User: The target is a TfoX N-terminal domain-containing protein from Alphaproteobacteria.

Target sequence: MAQPWLNELSELVEGLTGSGVDREKITCKHFFSGAAAYVGGQIFMSLSPAGLALKLPEVDCVTLMADGGKPLKYFAKSPVKKGYVVLPDKVGKDNEQLHGWISRSLGHVDQTITNAKEIS

Starting minibinder: SLFMHMVRILMAAKNFKQFNKALMEVIDLGEKYGMPNPRERKAMVRLIEELLDKHDAEDKAANQ

Model: None of these binders has been made or tested, so all structures and binding effects are predictions.

User: The first mutant is M24E/R41L/L52F. Binder Met24 touches target Pro79 and Lys81, Arg41 meets His30 and Phe32, and Leu52 lies against Phe75, Lys77 and Ser78. What happens?

Model: It ranks lower than the start. Phe52 keeps its partners, but Glu24 and Leu41 only graze the target, and other contacts with target Phe32 and Phe75 disappear. Thinner packing may be responsible, though no single mutation can be blamed.

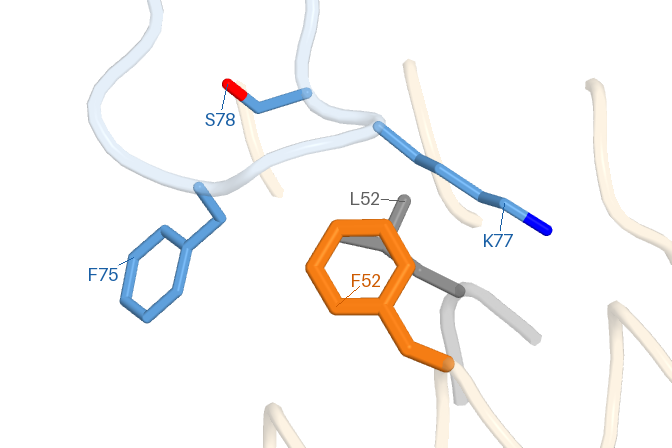
L52F beside target Phe75, Lys77 and Ser78, with the old side chain gray, the new one orange and target residues blue. Throughout, dashed lines are the polar contacts of just the one model drawn; the text follows the consensus of the predictions, so the two can differ.

User: What about E31H/R41L? Binder Glu31 touches target Phe31 and Ile43, makes a backbone hydrogen bond with Tyr38 and forms a salt bridge with Lys81.

Model: This is a poorer predicted binder. His31 hydrogen-bonds to target Tyr74 and Tyr84 but gives up the Tyr38 bond and the salt bridge, while Leu41 touches His30, Phe31 and Phe32. Either mutation could carry the cost.

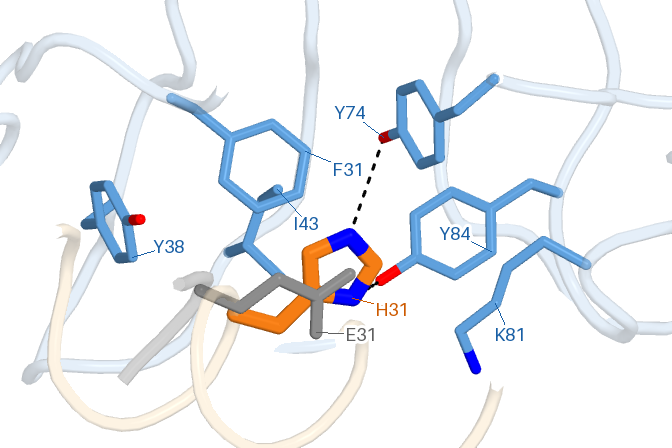
E31H among target Phe31, Tyr38, Tyr74, Lys81 and Tyr84.

User: E31A/D56T changes Glu31 again, along with binder Asp56, which pairs with target Lys77.

Model: The ranking hardly moves, so the start remains the incumbent. Both salt bridges go, but Ala31 keeps the backbone bond and its contacts with target Phe31 and Ile43, and Thr56 still touches Lys77. Neither charge pair seems essential here.

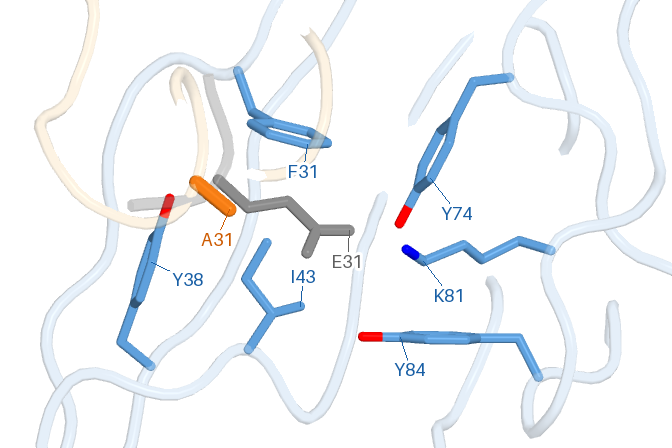
E31A with target Phe31, Tyr38, Ile43 and Lys81.

User: And M24K/I48V/L52E? Besides Met24 and Leu52, it changes binder Ile48, which spans target Phe32 and Phe75.

Model: The combination is expected to hurt. Lys24 finds no lasting partner, Val48 loses target Phe32, and Glu52 trades Phe75 for hydrogen bonds to the backbone of Lys77 and Ser78. All three reduce hydrophobic contact, a plausible shared cause.

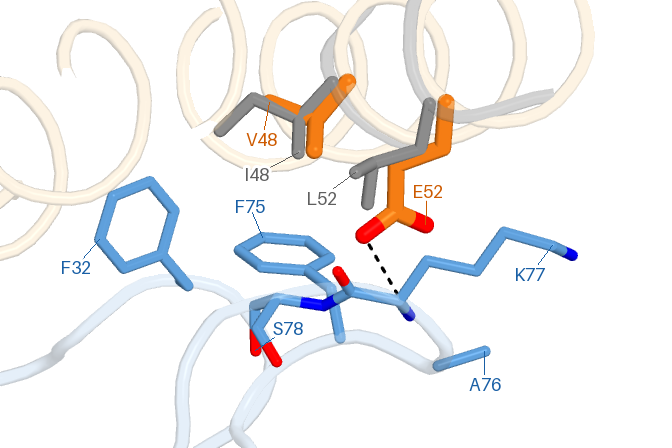
L52E and I48V near target Phe32, Phe75, Lys77 and Ser78.

User: How does G30S fare? Binder Gly30, in the second helix, only brushes target Phe31, Phe32 and Tyr38.

Model: It ranks higher and becomes the incumbent. Ser30 rests against target Phe32, although binder Met35 and Met44 lose their hold on that ring and Ile27 leaves Phe75. Serine may fill a small gap, and it generally suits a helix better than glycine.

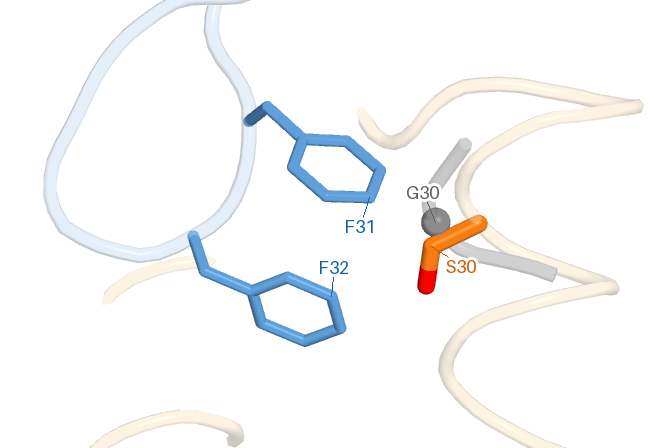
G30S next to target Phe31 and Phe32.

User: Next is N20Q/M44Q. Binder Asn20 touches target Pro79, and Met44 now just skims Phe32.

Model: No real change is expected, and the pair is dropped. Gln20 keeps target Pro79 and hydrogen-bonds to the Lys77 backbone, while Gln44 stays marginal. The new bond may merely replace one with water.

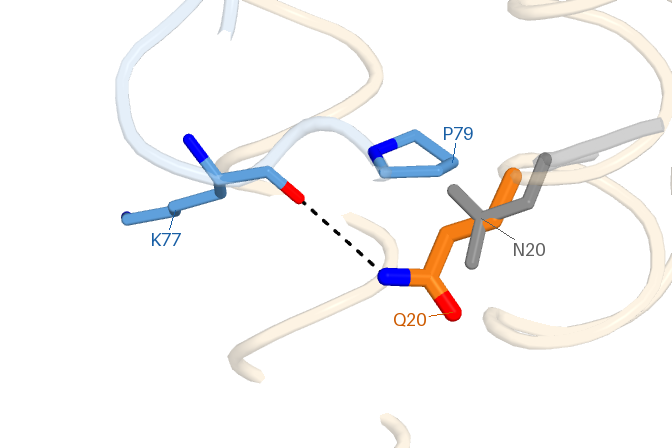
N20Q with target Lys77 and Pro79.

User: What does M24L/I27F/E49R do? Binder Met24 lies on target Pro79 and Lys81, Ile27 on Phe32 and Tyr74, and Glu49 on Phe75.

Model: It gives a better predicted binder, and all three mutations carry forward. Phe27 reaches target Phe32, Tyr74, Phe75, Ser78 and Lys81. Leu24 keeps Pro79, Arg49 keeps Phe75, and binder Glu31 gains hydrogen bonds to Tyr74 and Tyr84. A ring filling this aromatic hollow is an appealing explanation, but its share is not isolated.

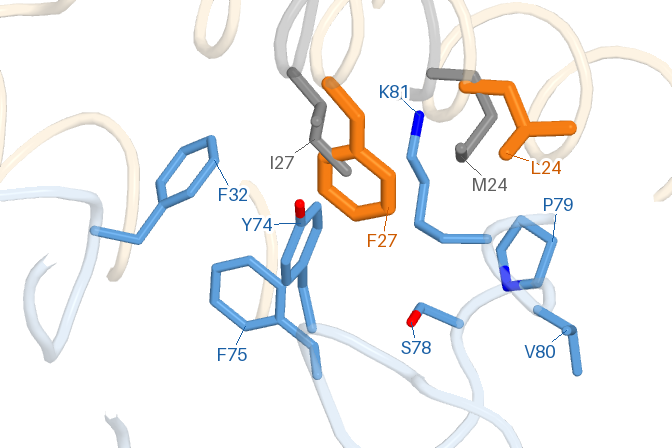
I27F and M24L with target Phe32, Tyr74, Phe75, Pro79 and Lys81.

User: Then F27W, enlarging the binder ring that sits among those target residues?

Model: That ranks much lower than the incumbent. Trp27 touches target Phe31, Leu72, Tyr74 and Lys81, abandoning Phe32, Phe75 and Ser78, and binder Glu31 loses its Tyr74 bond. The indole is probably too large to sit where phenylalanine does.

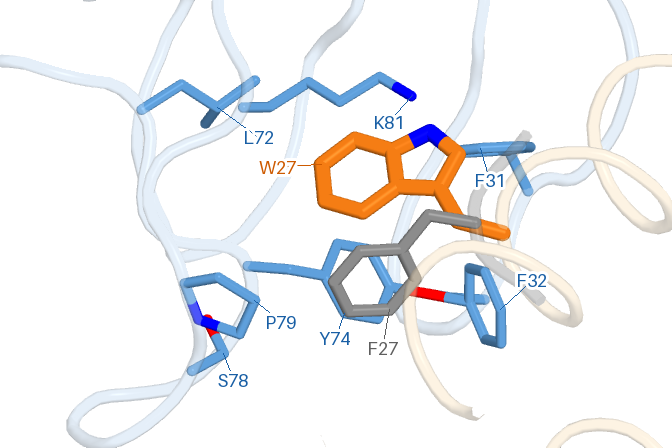
F27W among target Phe31, Phe32, Leu72, Tyr74 and Lys81.

User: What about L52E alone? Binder Leu52 still covers target Phe75, Lys77 and Ser78.

Model: It is expected to hurt badly. Glu52 again hydrogen-bonds to the backbone of target Lys77 and Ser78 and leaves Phe75. Those bonds apparently cannot repay the lost hydrophobic contact and the cost of pulling a carboxylate from water.

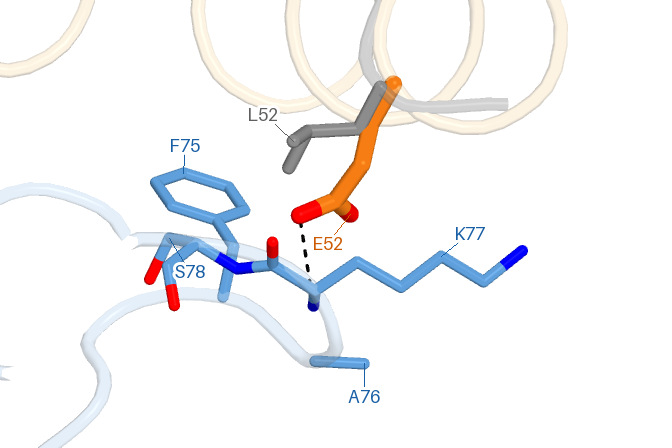
L52E beside target Phe75, Lys77 and Ser78.

User: D28E lengthens the binder aspartate that forms a salt bridge with target Lys81. Does that matter?

Model: The mutant ranks about level with the incumbent, so Asp28 stays. Glu28 makes the same bridge, suggesting that the flexible lysine accommodates either length.

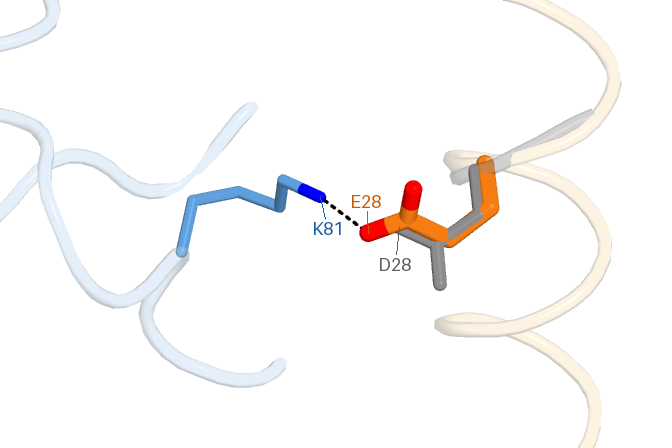
D28E with target Lys81.

User: L52Y puts a ring where binder Leu52 meets target Phe75, Lys77 and Ser78. How does it do?

Model: It is a far poorer predicted binder. Tyr52 touches target Phe75 and hydrogen-bonds to the Lys77 backbone, and binder Asn20 gains hydrogen bonds too. However, binder Leu23 and Phe27 lose Ser78, and Phe27 also loses Phe75. The bulky ring likely disturbs its neighbors' fit.

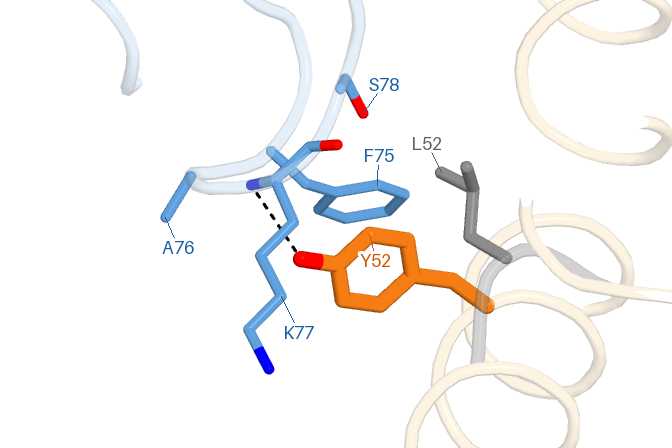
L52Y against target Phe75, Lys77 and Ser78.

User: And L24F/V45I? Binder Leu24 rests on target Pro79, and Val45 on Phe32 and Phe75.

Model: The ranking falls sharply. Both new residues keep their partners, but binder Phe27 loses target Lys81 and Glu31 loses its Tyr84 bond. Extra bulk may shift the binder, though the contacts hardly explain so large a drop.

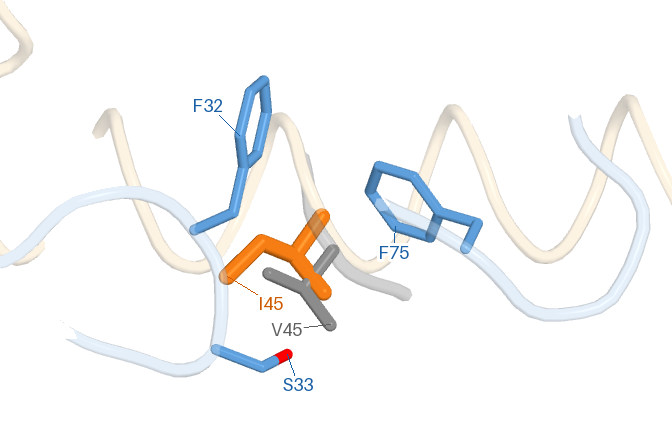
V45I near target Phe32, Ser33 and Phe75.

User: What if that valine, against target Phe32 and Phe75, changes alone, as V45N?

Model: This mutation is expected to hurt. Asn45 still touches both rings and adds hydrogen bonds to target Ser33 and the Phe32 backbone. An amide is presumably less at home beside two aromatic rings than valine.

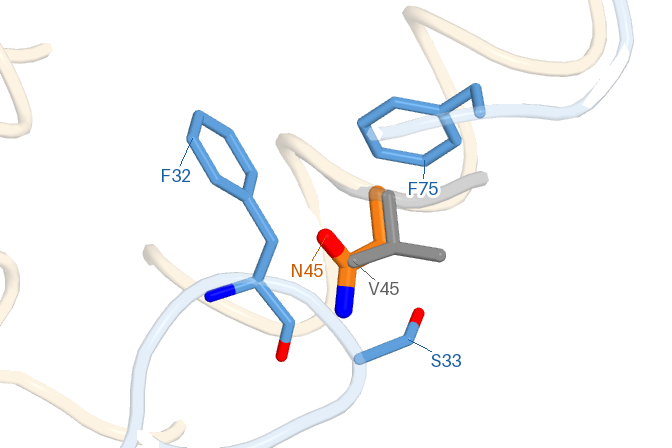
V45N with target Phe32, Ser33 and Phe75.

User: Now E31D. Binder Glu31 touches target Phe31 and Ile43, hydrogen-bonds with Tyr38, Tyr74 and Tyr84, and pairs with Lys81.

Model: Aspartate ranks lower. It keeps the salt bridge but loses target Phe31 and the Tyr84 bond. Since alanine was tolerated in an earlier mutant, the trouble may be a charge held at the wrong distance, or aspartate's poor fit in helices, more than lost reach alone.

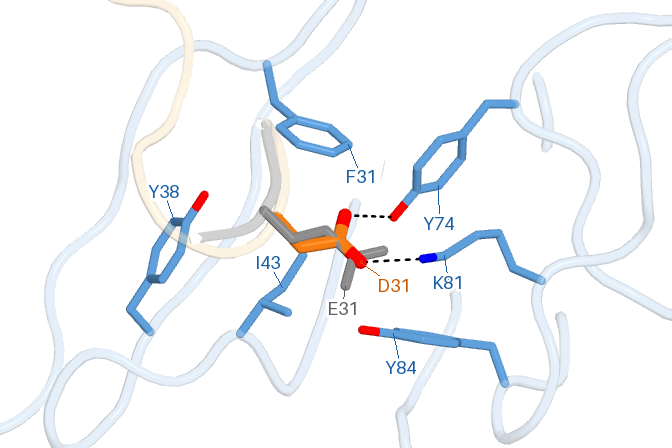
E31D among target Phe31, Tyr74, Lys81 and Tyr84.

User: How about F16K/M44L? Binder Phe16 makes only glancing contact with target Lys77, as does Met44 with Phe32.

Model: The pair is expected to help, and this mutant becomes the incumbent. Leu44 settles against target Phe32, binder Glu31 sits closer against Tyr74 and Tyr84, and Lys16 has no stable target contact. Better packing could explain it, as could replacing a little-used hydrophobic ring with a soluble residue.

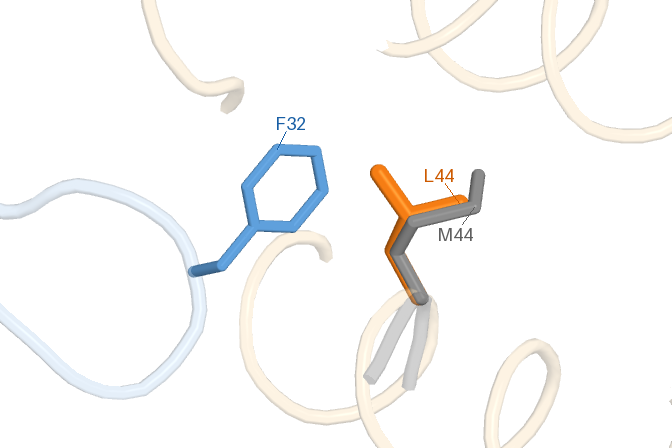
M44L beside target Phe32.

User: E31I/R41Q/L52Q changes binder Glu31 with its polar network, Leu52 on target Phe75, and Arg41, which touches His30 and hydrogen-bonds to the Phe32 backbone. What follows?

Model: It ranks far lower, and the complex is too uncertain to assign new contacts. Altering three attachment points together may leave too little to position the binder.

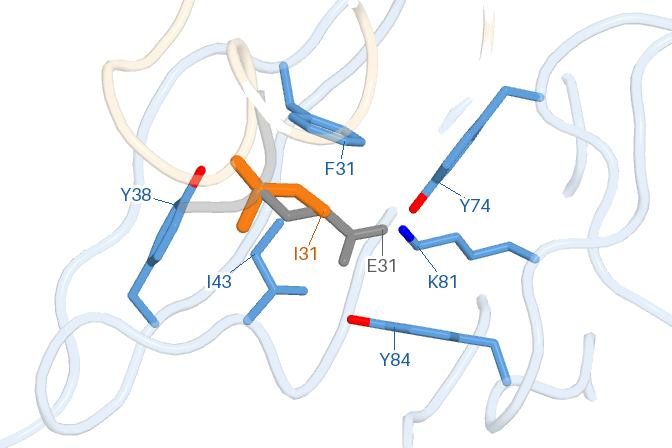
E31I with target Phe31, Tyr38, Tyr74, Lys81 and Tyr84.

User: And L23Y/L44Q? Binder Leu23 touches target Ser78, and Leu44 touches Phe32.

Model: Predicted binding is essentially unchanged, so the incumbent stays. Tyr23 spreads over target Phe75, Ser78 and Pro79, while binder Phe27 loses the first two and picks up Phe31. Gln44 keeps Phe32. The gains and losses may cancel.

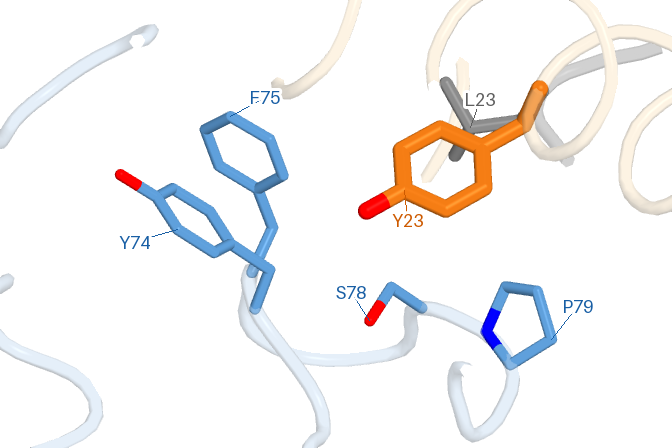
L23Y near target Phe75, Ser78 and Pro79.

User: What does L52K do to the binder's contact with target Phe75, Lys77 and Ser78?

Model: The result is a much poorer predicted binder. Lys52 leaves all three and just grazes target Ala76, while binder Phe27 loses Ser78 and Lys81. Lost hydrophobic contact is the likely cause, perhaps with repulsion from target Lys77.

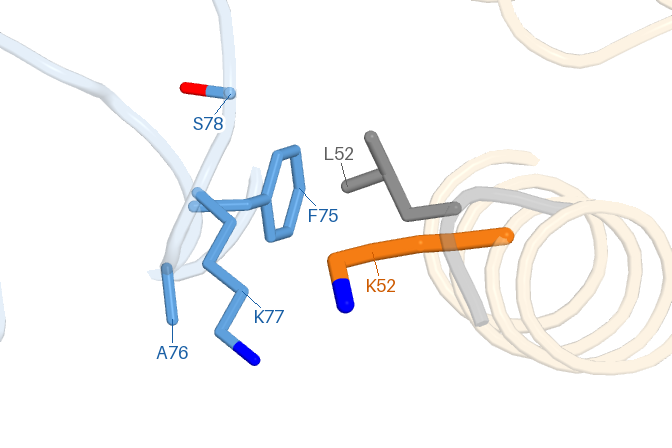
L52K with target Phe75, Ala76, Lys77 and Ser78.

User: Which design is best overall, and what does this target want?

Model: The best carries F16K/M24L/I27F/G30S/M44L/E49R. It ranks far higher than the start, with a confidently predicted interface.

Final sequence: SLFMHMVRILMAAKNKKQFNKALLEVFDLSEKYGMPNPRERKALVRLIRELLDKHDAEDKAANQ

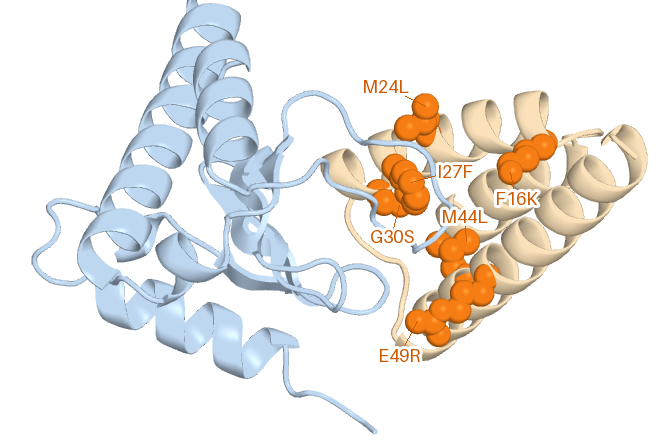
The whole final complex, with the target pale blue, the binder pale orange and side chains that differ from the start as orange spheres.

The predictions favor closely fitted hydrophobic side chains around target Phe32, Tyr74 and Phe75. On the binder, that means phenylalanine at 27, leucine at 52 and valine at 45, supported by Ile48, Leu44 and a small serine at 30, with Leu24 against target Pro79.

Among polar contacts, they favor binder Glu31 over aspartate for reaching target Tyr74, Tyr84 and Lys81, and either acid at 28. Binder Arg41 and Arg49 hydrogen-bond to target Phe32's backbone and Ser33, and Asp53 and Asp56 pair with Lys77, though their individual worth is unsettled. Binder positions 20, 23 and 44 look more forgiving.

The predictions argue against tryptophan at binder position 27, a charge or a large ring at 52, and exchanging snug hydrophobic contact at 45 or 52 for extra hydrogen bonds.